The target is flagellin N-methylase from Archaea.

Target sequence: MRRKDSTEVLLAKLRDDLRAARGLSTERLAAQIQEIGFQCLRCGDCCTGEDNSVVVFPFEIRRILGATAMDWSDVVEPPQEGEWDSEGIFHTLEWRLKREDGSCKFYAKCNCKIYGSRPLLCSTYPFYLDSGALRCSECRGLGRKIRPGEAWKIAALLKRRCIIEIREAIALLERYEDFERGRPGKRGLCVVHDSEGEHRVITELHS

Starting nanobody, numbered sequentially along the chain: EVQLVESGGGVVQPGGSLRLSCVASRITVRDSLMAWYRQTPGNQRDWLATIYRSGSTDYADSVKGRFTVSRDNAKNTVYLQMNSLRPEDTALYYCRDLLETYWGQGTLVTVSS

Predicted complex (target, then binder):
């Protein structure tokens, strides 16, 4: 059975969240960021480690493709989490920035190869919003003095990121078609659902 | 509700030592990113030291070698050991949980001769 009623409730909530996000004060966020302090030390901690997966939206992927002349499959991958349908196909939500050997593919020798084209998540790290409240992830750069202009830049990106994340979720849900759940398949076929539709890829060792 | 209570401030002569404490409630300091800041009148708070979830530490250049941040997870308490104190260390000292962005009330340290 489809969950159309629960989907419409979630869409209504996301539309309310979008209105609230557009009302966020960049000035207030910038003041909070300046009070905390932050400078990127280029230590690479956010780019390494087992759980540092980065969601990337289609427009961000295209920016990276343009900046690097790489193919889609070289830049992103499906997440490991998902659900099997009745035909044994694995369904996942949104793309993740590609990782190799437990680290971001684009990080090497204390350097991000796509620093100027980083996803919004990476450009605003360690800051995020939780129900409109500013929060921080662990980062060795926290506490270091930041110029007001830099704090403003991060705050503006964070507000833009929040708005975009909600809009991407709405677009995904409006296109999303549910499926019957089933057992794991023997093929490595995966479907990635994003804001632009369904994408079929082969990403697993299951074949 | 999260509360951070700093204590151990007071008046001390230059070259002296002082240990500040920050007792936390409703968060677990082991699982948090705990930091010390200080503030002089008319200025913004300056970051001093952080103790990470792993137990590793980091310091501002102005206090490196003189101040040591530590924690006692059983007491849910973070400490700042301040040695070789100088008159310019006179300030209101704050404990902060950076992951939850909470501030303590502050404890006053006066270094005077």
């Amino acid at each position: 059975m489809r969950r159309k009623d629960s989907t419409e409730v979630l869409l209504a909530k996301l539309r309310d969240d979008l209105r609230a996000a557009r009302g966020l004060s960049t000035e207030r966020l910038a003041a909070q960021i300046q009070e905390i302090g932050f400078q990127c030390l280029r230590c690479g901690d956010c780019c390494t480690g087992e759980d540092n997966s980065v969601v990337v939206f289609p427009f961000e992927i295209r920016r990276i493709l343009g900046a690097t002349a790489m193919d889609w499959s070289d830049v992103v991958e499906p997440p490991q989490e998902g659900e099997w349908d009745s035909e044994g196909i694995f369904h996942t939500l949104e793309w993740r920035l590609k990782r190799e050997d437990g680290s971001c593919k684009f990080y090497a020798k204390c350097n991000c190869k796509i620093y100027g084209s980083r996803p919004l998540l990476c450009s605003t790290y360690p800051f995020y919003l939780d129900s409109g409240a500013l929060r921080c992830s662990e980062c060795r750069g926290l506490g270091r003095k930041i110029r007001p202009g830099e704090a403003w830049k991060i705050a503006a990106l964070l507000k833009r990121r929040c708005i975009i994340e909600i809009r991407e979720a709405i677009a995904l849900l409006e296109r999303y078609e549910d499926f019957e759940r089933g057992r794991p398949g023997k093929r490595g076929l995966c479907v990635v659902h994003d804001s632009e539709g369904e994408h079929r890829v082969i990403t697993e060792l299951h074949s | 509700e999260v509360q951070l209570v700093e204590s151990g401030g007071g008046v001390v002569q230059p070259g002296g030592s002082l240990r500040l404490s920050c007792v936390a409630s409703r968060i677990t300091v082991r699982d948090s990113l705990m930091a010390w800041y200080r503030q002089t009148p008319g200025n913004q708070r300056d970051w001093l030291a952080t103790i990470y979830r792993s137990g590793s530490t980091d310091y501002a250049d102005s206090v490196k070698g003189r101040f040591t941040v530590s924690r006692d997870n059983a007491k849910n308490t973070v400490y700042l050991q301040m040695n070789s104190l100088r008159p310019e260390d006179t300030a209101l000292y704050y404990c902060r949980d950076l992951l939850e962005t909470y501030w303590g009330q502050g404890t006053l340290v006066t270094v005077s001769s």

All structures and mutation effects described here are computed predictions, not measurements.

## Variant 1: R96->E

R96->E, in the nanobody's CDR3 loop, underperforms the starting design in silico. The original arginine forms a salt bridge with E35 on a target helix, and with glutamate the complex has no reliable predicted arrangement. Facing one acid with another probably turns attraction into repulsion. R96 stays.

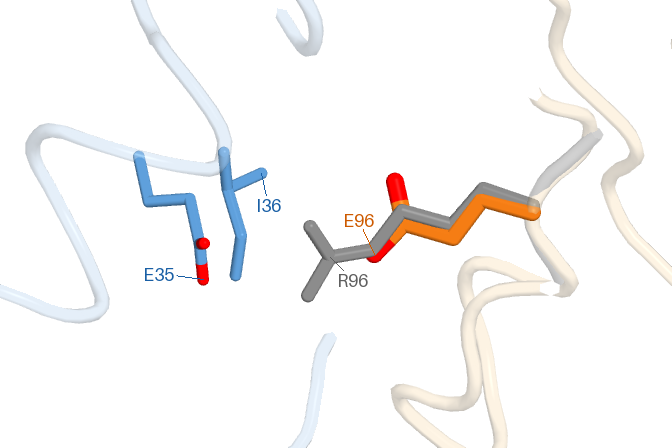
R96->E laid onto the earlier design's pose, with the old side chain gray, the new one orange and target E35 and I36 blue. The close-ups each come from a single predicted structure, whose polar contacts are dashed; the text counts only contacts that most of the models share.

## Variant 2: T101->L

Further along CDR3, T101->L performs about the same as the starting design in silico. Threonine only grazes target I36 and L134, while leucine rests against I36. That added hydrophobic contact does not seem to be enough by itself, and the mutation is not kept.

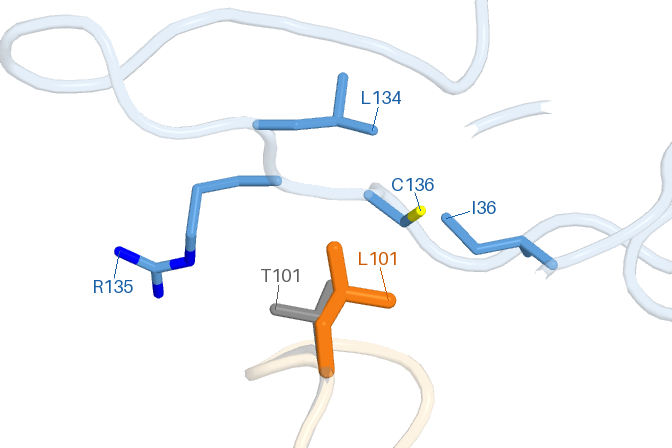
T101->L beside target I36, L134, R135 and C136.

## Variant 3: T101->N

At the same position, T101->N outperforms the starting design in silico. Asparagine also settles against target I36. Elsewhere, binder R96 gains contact with I36, and binder D58 gains a salt bridge to target R140. Since leucine reaches I36 without benefit, the gain may come from the small polar amide or from these wider adjustments. This becomes the best design so far.

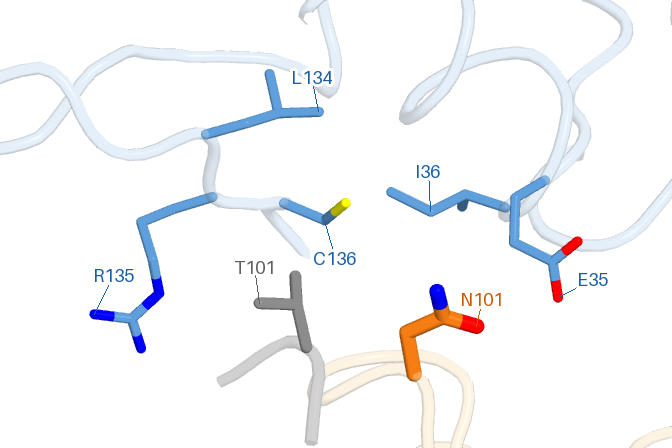
T101->N with target E35, I36, L134, R135 and C136.

## Variant 4: D58->S

In CDR2, D58->S is expected to hurt badly compared with the best design so far. Aspartate forms salt bridges with R140 and R144 on a positively charged target loop. Serine is neutral and shorter, and the nanobody can no longer be placed with confidence, plausibly because that charge pairing is gone. D58 is retained.

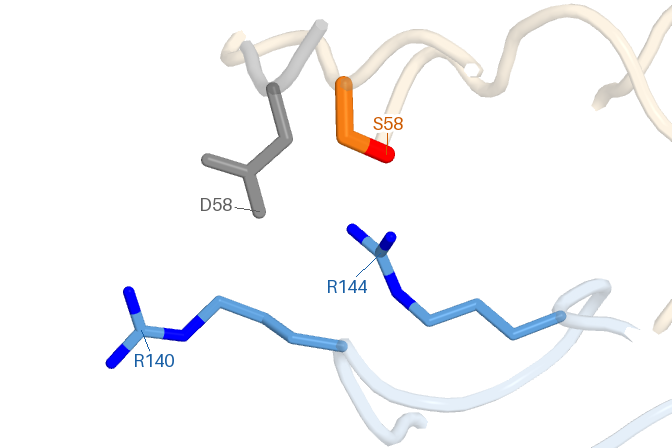
D58->S near target R140 and R144.

## Variant 5: L33->G

The CDR1 mutation L33->G underperforms by a wide margin in silico. Leucine lies against target E138, whereas the glycine variant finds no dependable docking position. Removing the side chain likely leaves a gap and may also loosen the binder's backbone. The mutation is dropped.

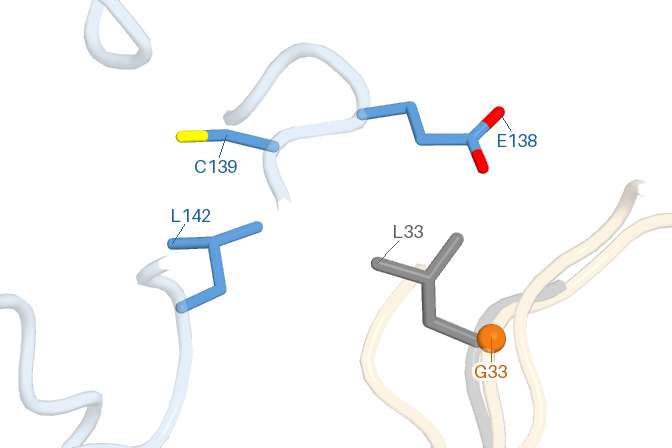
L33->G laid onto the earlier design's pose, with target E138, C139 and L142.

## Variant 6: N101->R

Back in CDR3, N101->R is expected to hurt. Arginine touches target I36 just as asparagine does, but binder R96 loses its own packing against that residue. A long, positive side chain here may disturb the arginine already working at the helix. The design keeps N101.

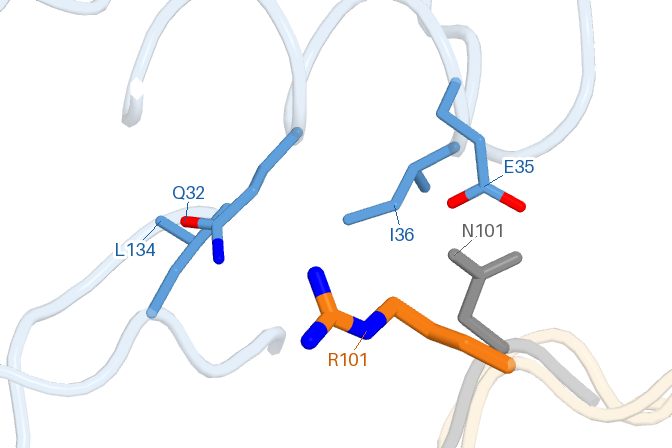
N101->R among target Q32, E35, I36 and L134.

## Variant 7: Y52->F

Y52->F, which removes a hydroxyl group from CDR2, outperforms the best design so far in silico. Tyrosine lies against target R140 and hydrogen bonds to its backbone. Phenylalanine gives up that bond but contacts both E138 and R140 on the target, and the neighboring binder residue R53 gains a backbone hydrogen bond to E138.

The plain ring may fit this loop more closely, which would make the lost hydrogen bond a worthwhile trade. F52 is carried forward alongside N101.

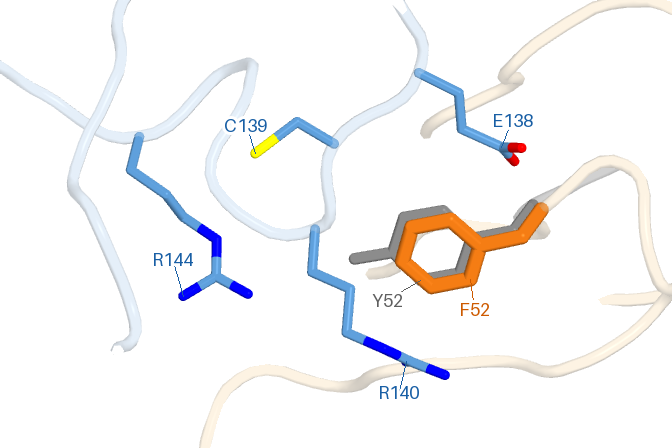
Y52->F with target E138, C139, R140 and R144.

## Variant 8: F52->D

Replacing that ring with an acid, F52->D, is expected to hurt severely. Where phenylalanine covers target E138 and R140, aspartate brings a negative charge close to E138. Binder L33 also loses its contact with E138. Repulsion and lost packing probably both contribute, despite the positive R140 nearby. F52 stays.

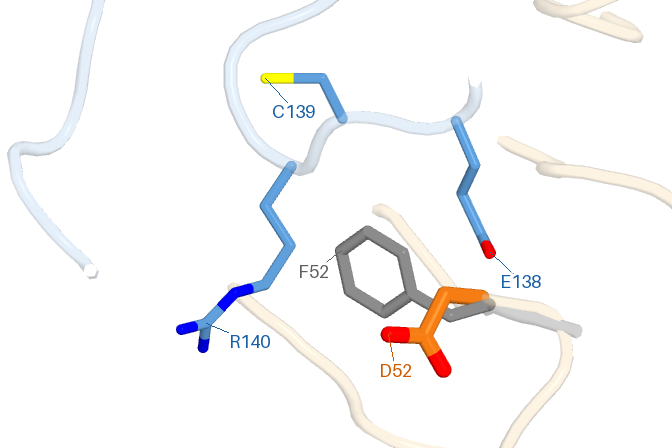
F52->D beside target E138, C139 and R140.

## Variant 9: L33->K

With L33->K in CDR1, the nanobody greatly underperforms in silico. Leucine's contact with target E138 gives way to a complex too uncertain to interpret. Lysine could in principle pair with the glutamate, but its length or the cost of partly burying a charge may rule that out. It is not kept.

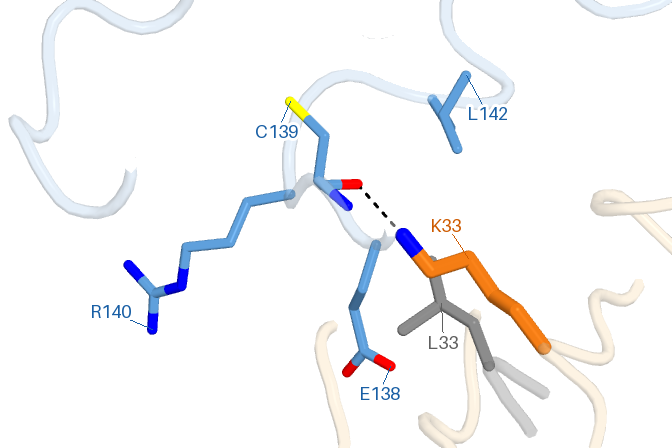
L33->K with target E138, C139, R140 and L142.

## Variant 10: N101->A

Trimming a CDR3 side chain with N101->A is expected to hurt a great deal. In the best design so far, asparagine hydrogen bonds to target E35. Alanine's methyl group cannot do this, and no convincing bound arrangement emerges. Together with the leucine and arginine results, this suggests that the position suits a compact polar group. N101 remains.

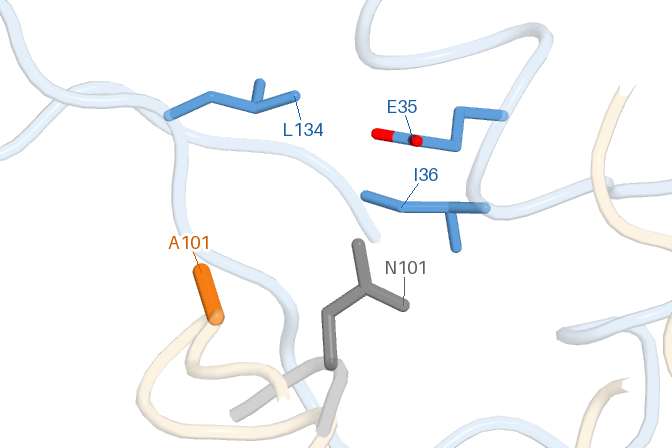
N101->A near target E35, I36 and L134.

## Variant 11: R53->W

R53->W, in CDR2, underperforms sharply in silico. Arginine engages target E138 through a salt bridge, close packing and a backbone hydrogen bond. With tryptophan, the nanobody's placement becomes unreliable. The rigid, neutral ring cannot replace the charge pair, and its bulk may also upset the backbone contact. R53 is retained.

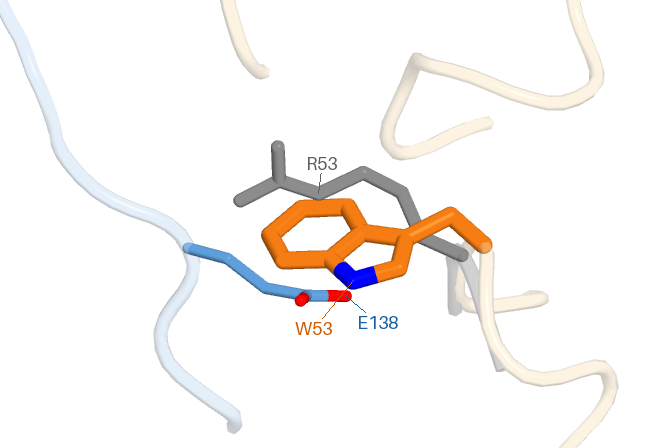
R53->W laid onto the earlier design's pose, next to target E138.

## Variant 12: R96->Q

The CDR3 mutation R96->Q is expected to hurt substantially. In the best design so far, arginine forms a salt bridge with target E35, leans on I36 and hydrogen bonds to the backbone of both. The glutamine variant yields no trustworthy complex. Because a neutral replacement fails as well as an acidic one, arginine's reach and hydrogen bond donors probably matter along with its charge. R96 stays.

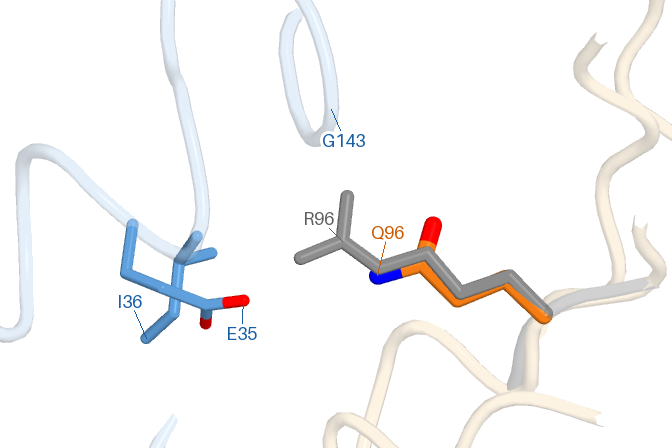
R96->Q laid onto the earlier design's pose, with target E35, I36 and G143.

## Variant 13: L99->I

L99->I, a swap between isomers in CDR3, underperforms in silico. Leucine sits against C136 on a target strand, while isoleucine only brushes target C136, S137 and E138. Branching closer to the backbone appears to put the same atoms in a less useful place. The design keeps L99.

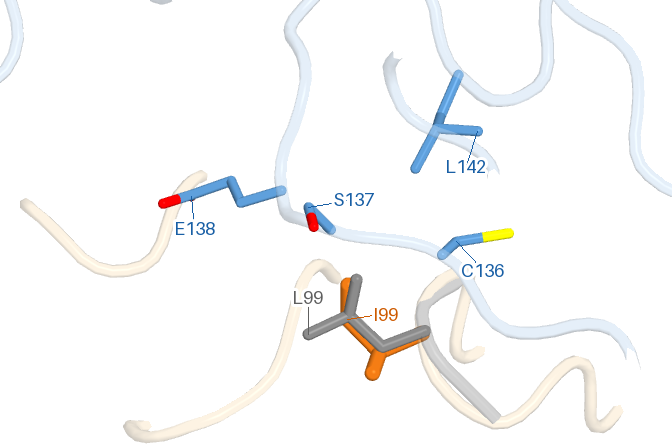
L99->I with target C136, S137, E138 and L142.

## Variant 14: D58->E

Lengthening the CDR2 acid with D58->E is expected to hurt considerably. Aspartate at this stage pairs with target R144. Glutamate forms salt bridges with both R140 and R144 and also lies against R140, but binder R96 loses its salt bridge to target E35.

The local contacts look richer and do not explain the result. One possibility is that the longer side chain shifts how the whole nanobody sits. D58 is kept.

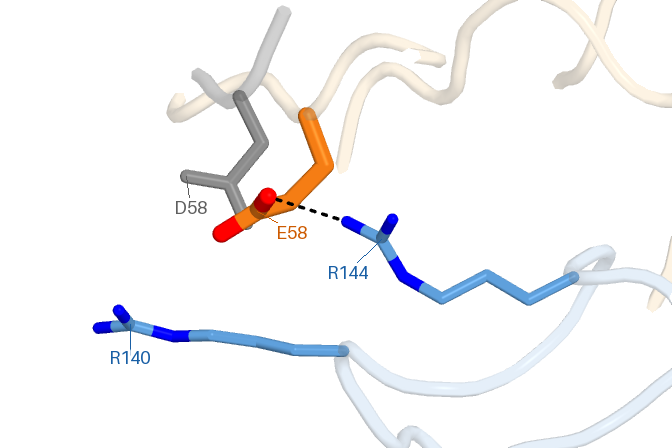
D58->E beside target R140 and R144.

## Variant 15: L98->Y

In silico, the CDR3 mutation L98->Y heavily underperforms the best design so far. Leucine contacts target L142, and tyrosine extends to target I36 as well. Binder Y37 moves its hydrogen bond from the backbone of target G143 to that of I36, while binder W47 and W103 gain contacts with target G143 and E35, respectively.

Meanwhile, binder R96 loses both its salt bridge to E35 and its hydrogen bond to that residue's backbone. The larger ring may be rearranging the interface at the expense of these polar contacts. L98 stays.

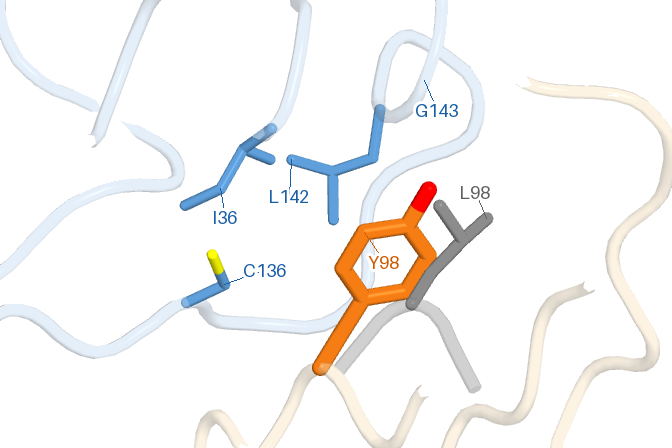
L98->Y among target I36, C136, L142 and G143.

## Variant 16: L33->N

L33->N, in CDR1, is expected to hurt markedly. Leucine rests on target E138, but with asparagine the prediction settles on no clear binding mode. This short amide may give up leucine's packing without reaching a hydrogen bond partner. It is not carried forward.

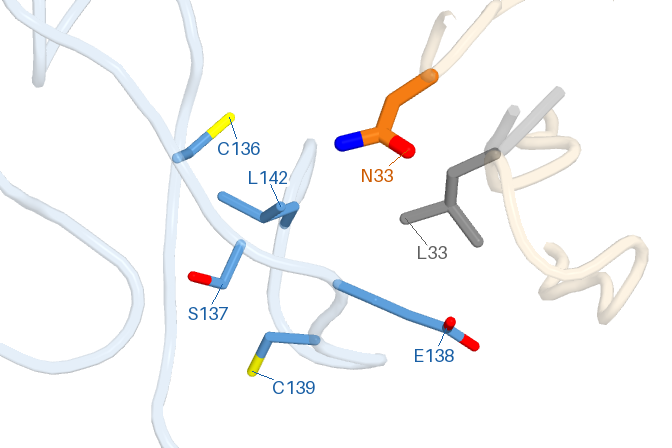
L33->N with target C136, S137, E138, C139 and L142.

## Variant 17: L33->Q

L33->Q, with an amide one carbon longer, is expected to help. Glutamine preserves the contact with target E138 and adds a hydrogen bond to the backbone of target C139. Binder L99 also shifts from target C136 to E138.

Glutamine seems to have enough length to pack as leucine does while delivering a neutral polar tip to the backbone, a combination that glycine, lysine and asparagine lack. Q33 joins F52 and N101 in the best design so far.

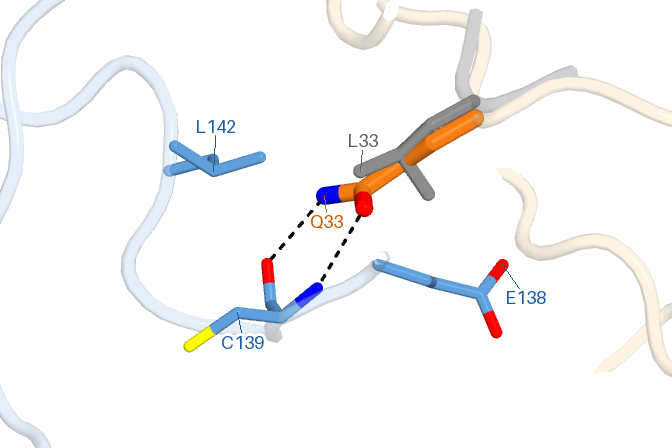
L33->Q beside target E138, C139 and L142.

## Variant 18: D58->W

The CDR2 mutation D58->W strongly underperforms in silico. Tryptophan lies against target R140 but gives up aspartate's salt bridge to target R144. Taken with serine and glutamate, this suggests that the position needs both a negative charge and a short side chain. D58 remains.

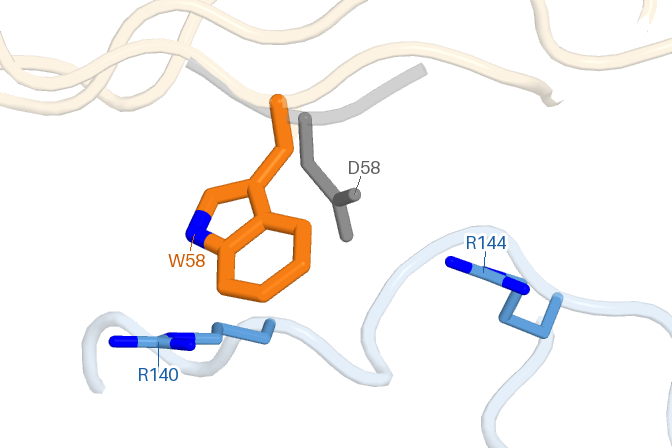
D58->W near target R140 and R144.

## What the predictions favor

The best design overall is L33->Q + Y52->F + T101->N. It far outperforms the starting nanobody in silico, and its interface is predicted with confidence.

Final sequence: EVQLVESGGGVVQPGGSLRLSCVASRITVRDSQMAWYRQTPGNQRDWLATIFRSGSTDYADSVKGRFTVSRDNAKNTVYLQMNSLRPEDTALYYCRDLLENYWGQGTLVTVSS

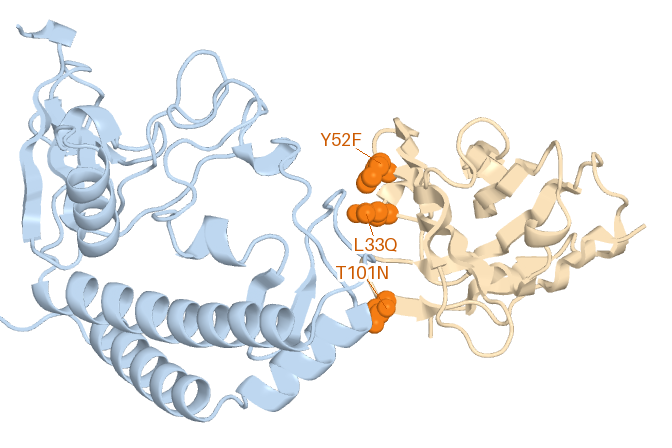
The whole final complex, with the target pale blue, the binder pale orange and the side chains that differ from the start as orange spheres.

Around target E138, the predictions favor close packing combined with hydrogen bonds to the loop. That means glutamine at binder position 33 to reach the backbone of target C139, phenylalanine at 52 to cover E138 and R140, and arginine at 53 to pair with E138. Further along the same loop, target R144 is best matched by a short acid, aspartate, at binder position 58.

At the target helix bearing E35 and I36, they favor arginine at binder position 96 and asparagine at 101. In the final model, R96 hydrogen bonds to the helix backbone without its earlier salt bridge, so that charge pair is unlikely to be its whole contribution. N101 hydrogen bonds to E35 and rests against I36.

Leucine is preferred over the alternatives tried at binder positions 98 and 99, where it meets target L142 and E138, respectively. Binder Y37, W47 and E100 also contact the target, at G143, R144 and R135 in that order, but their importance is untested.

The changes to avoid are placing acids opposite target E35 or E138, removing the charges at binder positions 53, 58 and 96, shrinking 33 or 101 to a minimal side chain, and putting large rings at 53, 58 or 98. Even conservative swaps need care, since a single carbon separates the favored residue from a far poorer one at both 33 and 58.